# Side-chain swaps in a nanobody against a glycosyltransferase

The target is a glycosyltransferase family 4 protein from uncultured Acetatifactor sp.

Target sequence: MQKHLGGYDRDEESLTVRLKTKNRERVSRYVFVGRIESLKGIELLLRAWKQVEKNQGEDAPKLMVCGMGPMEEWCKDYIEINDLKTVEMRGFVPNGEIRRILAESRALILPTQWYEGFPMAILEAYSVGIPVICSDLGNAGSMVVEGVTGLKFRYDSSEDLAYKISLLEDRPFTVSREMVRQYSASANYLQLMEIYRDAVSRVSGSE

Starting nanobody, numbered sequentially along the chain: QVQLQESGGGLVQAGGSLRLSCAASGNTSGINQMGWYRQAPGKEREFVAAIILFNLTVYADSVKGRFTISRDNAKNTVYLQMNSLKPEDTAVYYCASDNNRYWGQGTQVTVSS

The predicted pose of the binder on its target:
């Protein structure tokens, strides 16, 4: 029996839990979820957000940063120094609440700067029907289909990230129920393969 | 640089089948997603199918159940098996790789009624 990651594929009714609450108009808000550290790309994200606020002024979308980590003070300083008005540092957010936040948002931003394993945050975003804007690296980039489940930016370009945000602001879209179903059925297998590869790597490369 | 070469297009009657191929060459290490898009005259290019990590597949609603994407990693080649073809499937089919950074030149598929 295949175990479903995060409970996203218990059956079609489980996958539609969010959809039963009637369609809500999503606010112009983007969400980062993860550790506040260099390899998760928070610095590049905030540099991009400076451009977003410059480009869109009073109409700029909001950015919610959910997580904790060693770069929290750097983020707060950057926000203050650059007078960023639309960024909220939320700190720790319980897992149960993350889905609710994502469901009300325009997109998840996953600006990873390294070749990460399987990013569960992408599956969480898809499960509530929102697209992902992610860097074009590793498994994260490979899980996003441009113009269908999200948008991808060049991993080292804050300008390209800002551009992709502007594209989604101009023409917002959601991830269809069929796409959610396709990814949900496969997520358990991918998570198991990631765990297996990680275990093998620890045995062979103990240094 | 990655180069993509499509082949296998042609003329086929409605209800028929066709198999497209896309061979990747050059610096192909790190390519984890390949897919197919199509463009009919006067229309925007649209998504058809993609194969991603560990042979997971994603299809446009209009082709699901009729088209099958697969990959031969040893040959760096992706295939699109197109069954139960309809006149609406007539288009130039493009192979794309790596976040649509690389594109082939396209192969014409024409489905006659």
């Amino acid at each position: 029996m295949q175990k479903h990651l995060g409970g996203y594929d218990r059956d079609e009714e489980s996958l539609t839990v969010r959809l039963k609450t009637k369609n809500r108009e999503r606010v112009s808000r983007y969400v980062f979820v993860g550790r506040i550290e260099s390899l998760k790309g928070i610095e590049l994200l905030l540099r991009a957000w400076k451009q977003v606020e410059k480009n869109q002024g009073e109409d700029a979308p909001k950015l919610m940063v959910c997580g904790m980590g060693p770069m929290e003070e750097w983020c707060k300083d950057y926000i203050e120094i650059n007078d960023l008005k639309t960024v909220e540092m939320r700190g720790f957010v319980p897992n149960g609440e993350i889905r609710r936040i994502l469901a009300e948002s325009r997109a998840l931003i996953l600006p990873t700067q390294w070749y990460e394993g399987f990013p569960m945050a992408i599956l969480e975003a898809y499960s509530v029907g929102i697209p992902v804007i992610c860097s074009d690296l590793g498994n994260a980039g490979s899980m996003v289909v441009e113009g269908v489940t999200g948008l991808k930016f060049r991993y080292d370009s804050s300008e390209d990230l800002a551009y992709k945000i502007s594209l989604l602001e101009d023409r917002p879209f959601t991830v269809s129920r069929e796409m959610v179903r396709q990814y949900s059925a496969s997520a358990n297998y991918l998570q198991l393969m990631e765990i297996y590869r990680d275990a093998v790597s620890r045995v062979s490369g103990s240094e | 640089q990655v180069q993509l070469q499509e082949s296998g297009g042609g003329l086929v009657q409605a209800g028929g089948s066709l198999r497209l191929s896309c061979a990747a060459s050059g610096n192909t290490s790190g390519i984890n997603q390949m897919g197919w898009y199509r463009q009919a005259p006067g229309k925007e290019r649209e998504f058809v199918a993609a194969i991603i990590l560990f042979n997971l597949t994603v299809y446009a609603d209009s082709v699901k159940g009729r088209f099958t994407i697969s990959r031969d990693n040893a040959k760096n080649t992706v295939y699109l098996q197109m069954n139960s073809l309809k006149p609406e499937d007539t288009a130039v089919y493009y192979c794309a790789s790596d976040n649509n950074r690389y594109w082939g030149q396209g192969t014409q598929v024409t489905v006659s009624s």

Every structure and outcome here is computed, and none comes from a measurement.

## Round 1: N32D+F54Y

Binder N32 in CDR1 grazes target S142, and F54 in CDR2 rests on target L190. What happens when the first gains a charge and the second a hydroxyl?

Prediction: The variant ranks lower than the starting design. It has no reliable pose, so contacts cannot explain why.

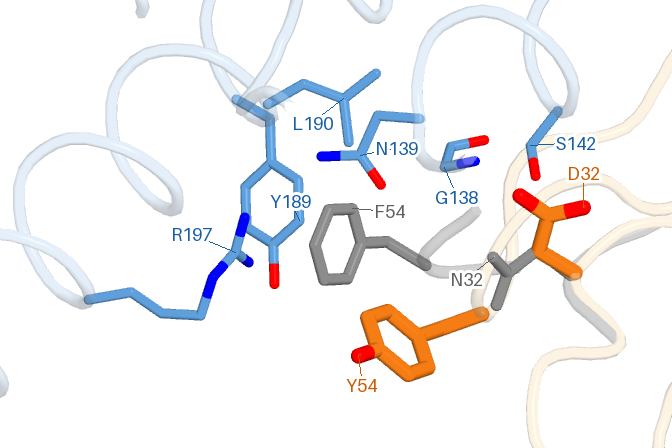
N32D+F54Y overlaid on the earlier pose, with old side chains gray, new ones orange and target residues, including S142 and L190, blue. Only one of the repeated predictions is pictured each time, with dashes for its possible hydrogen bonds; a bond that most other predictions lack is treated as absent in the text.

## Round 2: I52H+T57N

In CDR2, binder I52 packs against target Y183, while T57 brushes target Q182. How do histidine and asparagine fare?

Prediction: The pair underperforms the start in silico, with no dependable placement. Polar histidine may suit the aromatic contact less than isoleucine does.

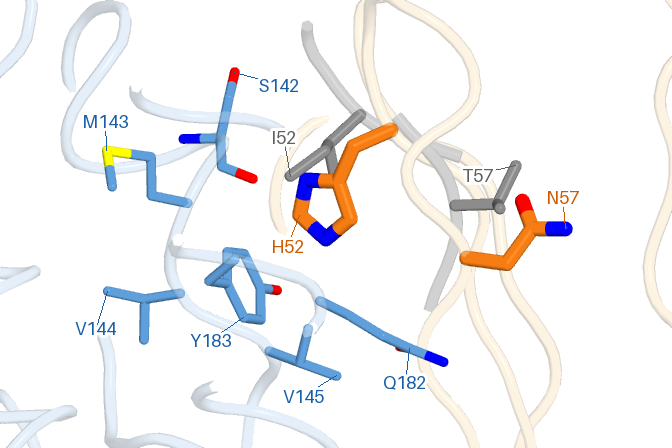
I52H+T57N beside target Q182 and Y183.

## Round 3: I52T+V58A

Binder I52 and V58 both lie against target Y183, and V58 also meets target M179. What do smaller side chains do?

Prediction: This design ranks lower than the start, and its pose is uncertain. Both swaps remove nonpolar surface, so either could be responsible.

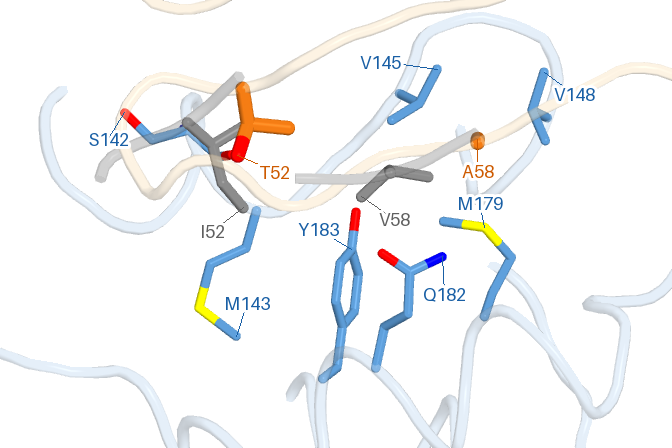
I52T+V58A near target M179 and Y183.

## Round 4: I52Y+Y59I

Binder I52 contacts target Y183, while Y59 skims target M179 and Q182. What if these CDR2 residues trade side chains?

Prediction: The exchange underperforms in silico, leaving the start as the current lead. No clear pose emerges; tyrosine may be too bulky at position 52.

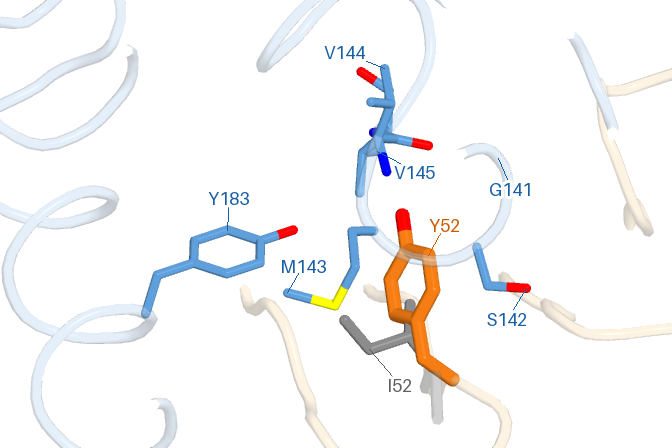
I52Y overlaid on the earlier pose, near target M143 and Y183.

## Round 5: N55T+L56I

In CDR2, binder N55 has no lasting target contact, and L56 sits on target S186. How do two beta-branched residues compare?

Prediction: Together they outperform the start in silico and become the current lead. The pose shifts, with I56 packing against target Q182 and Y183 and T55 grazing target Q182 and S186. Binder N32 gains a hydrogen bond to target N139 and V58 reaches target V145, while I52 and K64 stop packing on target Y183 and E178, respectively. Branching near the backbone may favor a loop shape that fits this helical surface.

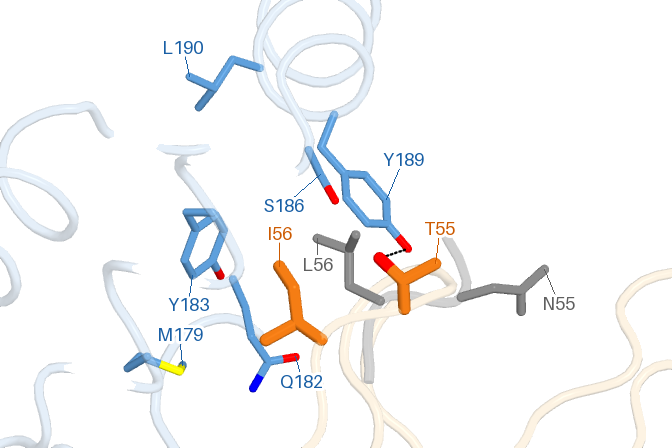
N55T+L56I beside target Q182, Y183 and S186.

## Round 6: T57P+N99S

The backbone of binder T57 now hydrogen-bonds to target Q182. Binder N99 in CDR3 packs against target D136 and G141, and hydrogen-bonds to target K152 and the G138 and S142 backbones. What follows from proline and serine?

Prediction: The variant ranks higher and is carried forward. P57 only brushes target Q182, and S99 target D136. In a shifted pose, binder N32 trades target N139 for hydrogen bonds with G138 and S142, while binder I56 leaves target Q182 and Y183. Proline may stiffen CDR2, or the smaller serine may make room for N32.

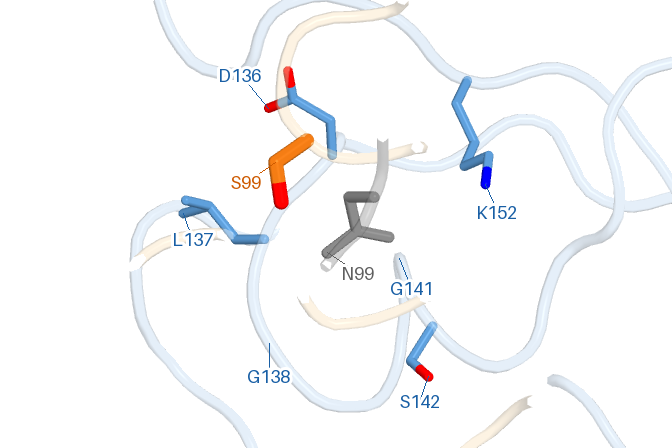
N99S among target D136, G138, S142 and K152.

## Round 7: I52A+S99T

Binder I52 now nestles against target S142, M143 and Y183, while S99 lightly touches target D136. What comes of shrinking one and enlarging the other?

Prediction: The design ranks far lower than the current lead and lacks a trustworthy pose. Alanine probably leaves a gap in the packing, though S99T may contribute.

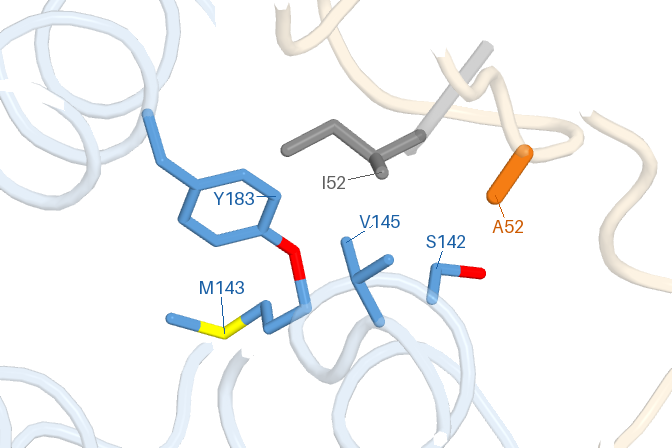
I52A facing target S142, M143 and Y183.

## Round 8: N32V+I56F

Binder N32 hydrogen-bonds with target G138 and S142, and I56 lies on target S186 and L190. How are valine and phenylalanine received?

Prediction: They underperform heavily in silico, with no settled placement. Valine's side chain cannot hydrogen-bond, and phenylalanine might crowd the target helix.

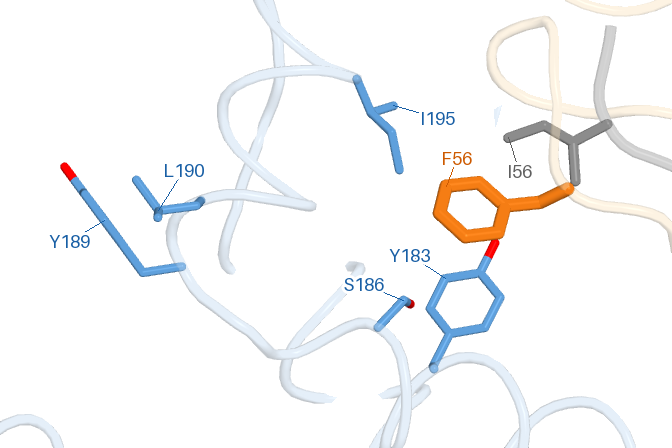
I56F near target S186, Y189 and L190.

## Round 9: N32H+V58L

Binder N32 bonds to the target's G138 backbone and to S142, while V58 covers target M179 and Y183. What do larger residues change?

Prediction: The ranking is about level, so the current lead stays. H32 loses the G138 bond but keeps its packing and backbone hydrogen bond with target S142. L58 adds target Q182. Both swaps may be tolerated, or their effects may cancel.

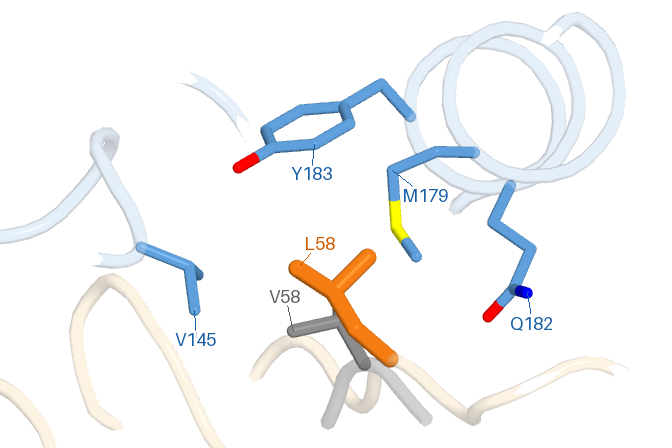
V58L beside target M179, Q182 and Y183.

## Round 10: Y59F+D98N

Binder Y59 hydrogen-bonds through its backbone to target Q182, and D98 in CDR3 has no persistent target partner. Does removing a hydroxyl and a charge matter?

Prediction: The pair ranks far lower, without a reliable pose. The earlier contacts do not explain this; either side chain might support the nanobody's own shape.

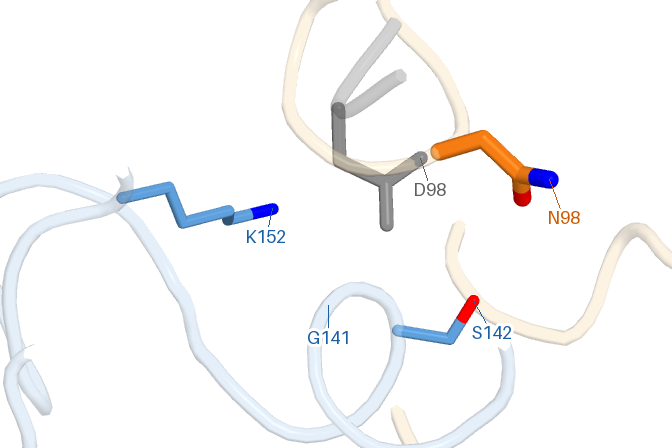
D98N with target G141, S142 and K152.

## Round 11: R101F

Binder R101 in CDR3 makes no consistent target contact. What does an aromatic ring do in its place?

Prediction: This swap alone underperforms by a wide margin in silico, leaving the pose unresolved. Contacts offer no explanation, but arginine may help maintain the loop's conformation.

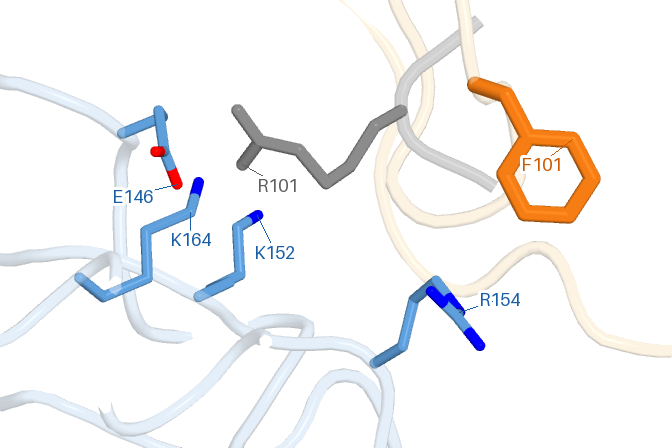
R101F overlaid on the earlier pose, with target E146 and K152.

## Round 12: N32L+D98H

Binder N32 engages target G138 and S142, whereas D98 has no regular partner on the target. Where do leucine and histidine place the design?

Prediction: It ranks far lower than the current lead and cannot be placed confidently. Losing polarity at 32 or charge at 98 could be the cause, echoing rounds 8 and 10.

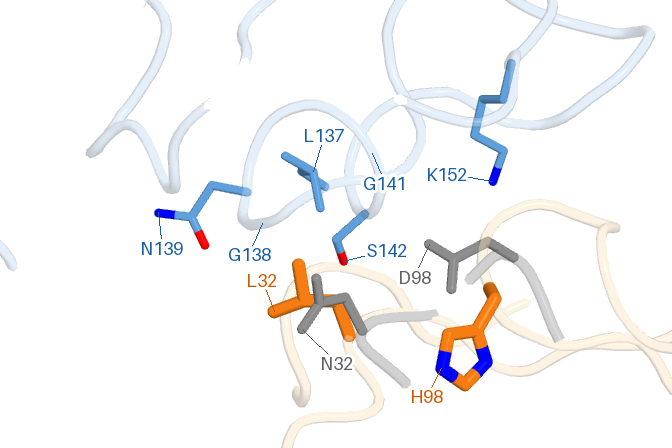
N32L+D98H overlaid on the earlier pose, near target G138, S142 and K152.

## Round 13: L53T

Binder L53 in CDR2 packs against target F118, N139 and M143, and its backbone hydrogen-bonds to target S142. How does threonine compare?

Prediction: Threonine underperforms sharply in silico. It touches target M143 and L190 but loses the F118, N139 and S142 contacts. This partly hydrophobic site probably needs leucine's longer nonpolar reach.

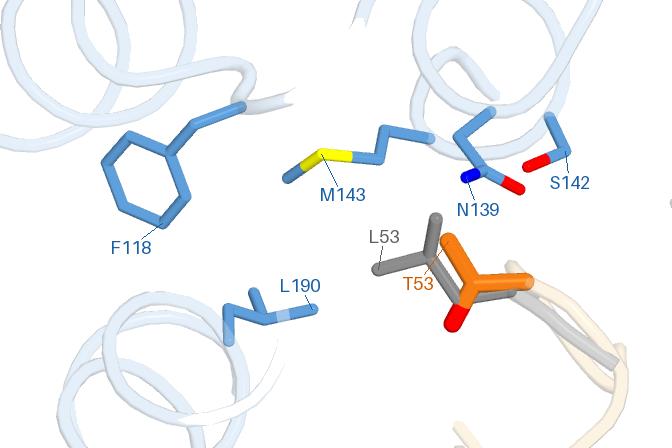
L53T among target F118, N139, M143 and L190.

## Round 14: F54G

Binder F54 now only grazes target S142. What happens without its side chain?

Prediction: The variant ranks higher and becomes the current lead. G54 still skims S142, and binder N32 loses its bond to target G138, so contacts do not account for the gain. Glycine may ease the CDR2 turn while removing a largely unused ring.

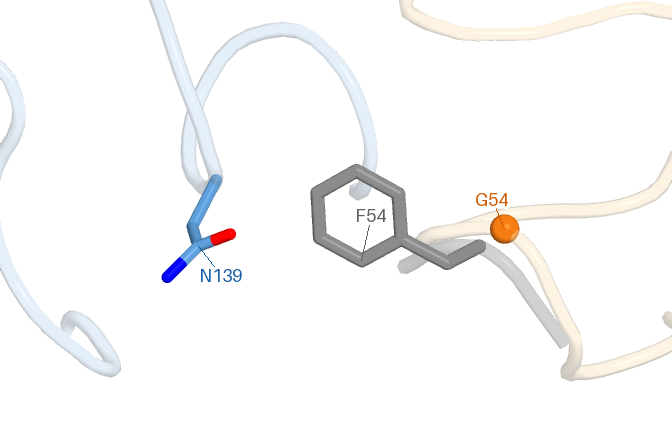
F54G near target N139.

## Round 15: N100R

Binder N100 in CDR3 rests against target E146. What does a positive charge do beside this acid?

Prediction: The ranking hardly moves, and the swap is not kept. R100 packs against E146 with no salt bridge seen, which may explain the tie, although binder N32 regains its bond to target G138.

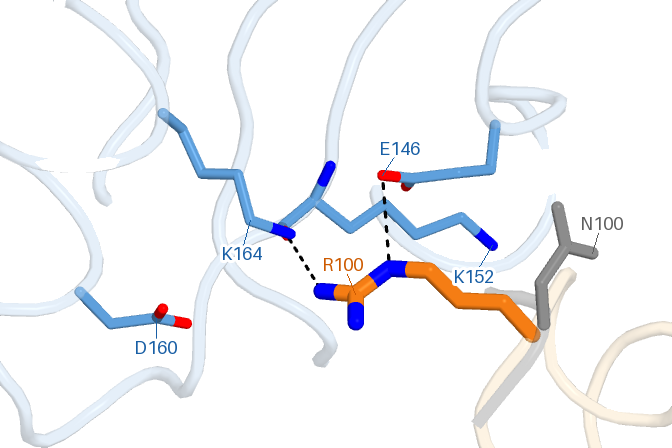
N100R with target E146 and K152.

## The final design

The best design comes from round 14 and carries F54G+N55T+L56I+T57P+N99S. It ranks far higher than the start, and its interface is predicted with moderate confidence.

Final sequence: QVQLQESGGGLVQAGGSLRLSCAASGNTSGINQMGWYRQAPGKEREFVAAIILGTIPVYADSVKGRFTISRDNAKNTVYLQMNSLKPEDTAVYYCASDSNRYWGQGTQVTVSS

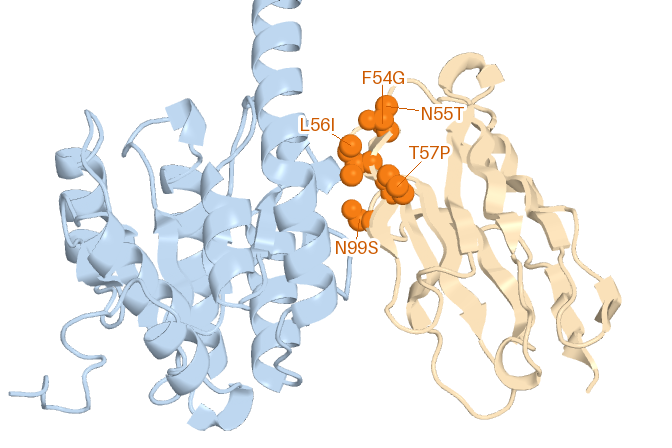
The final complex, with the target pale blue, the binder pale orange and side chains changed from the start as orange spheres.

## What this target wants

The predictions favor aliphatic side chains in CDR2: I52 against target M143 and Y183, L53 against target M143 and L190, I56 against target Y189 and L190, and V58, or perhaps leucine, against target M179 and Y183. They also favor glycine at binder position 54, while T55, I56, P57 and S99 have support only as parts of pairs.

Polar contacts surround this patch. Binder N32 and Q33 hydrogen-bond to the target backbone, Y37 to the backbone of target E146, and S99 to target K152, while binder K64 forms a salt bridge with target E178.

The predictions most directly disfavor L53T and R101F. Paired swaps also suggest avoiding replacements of binder I52, Y59 or D98, and acidic or aliphatic residues at position 32.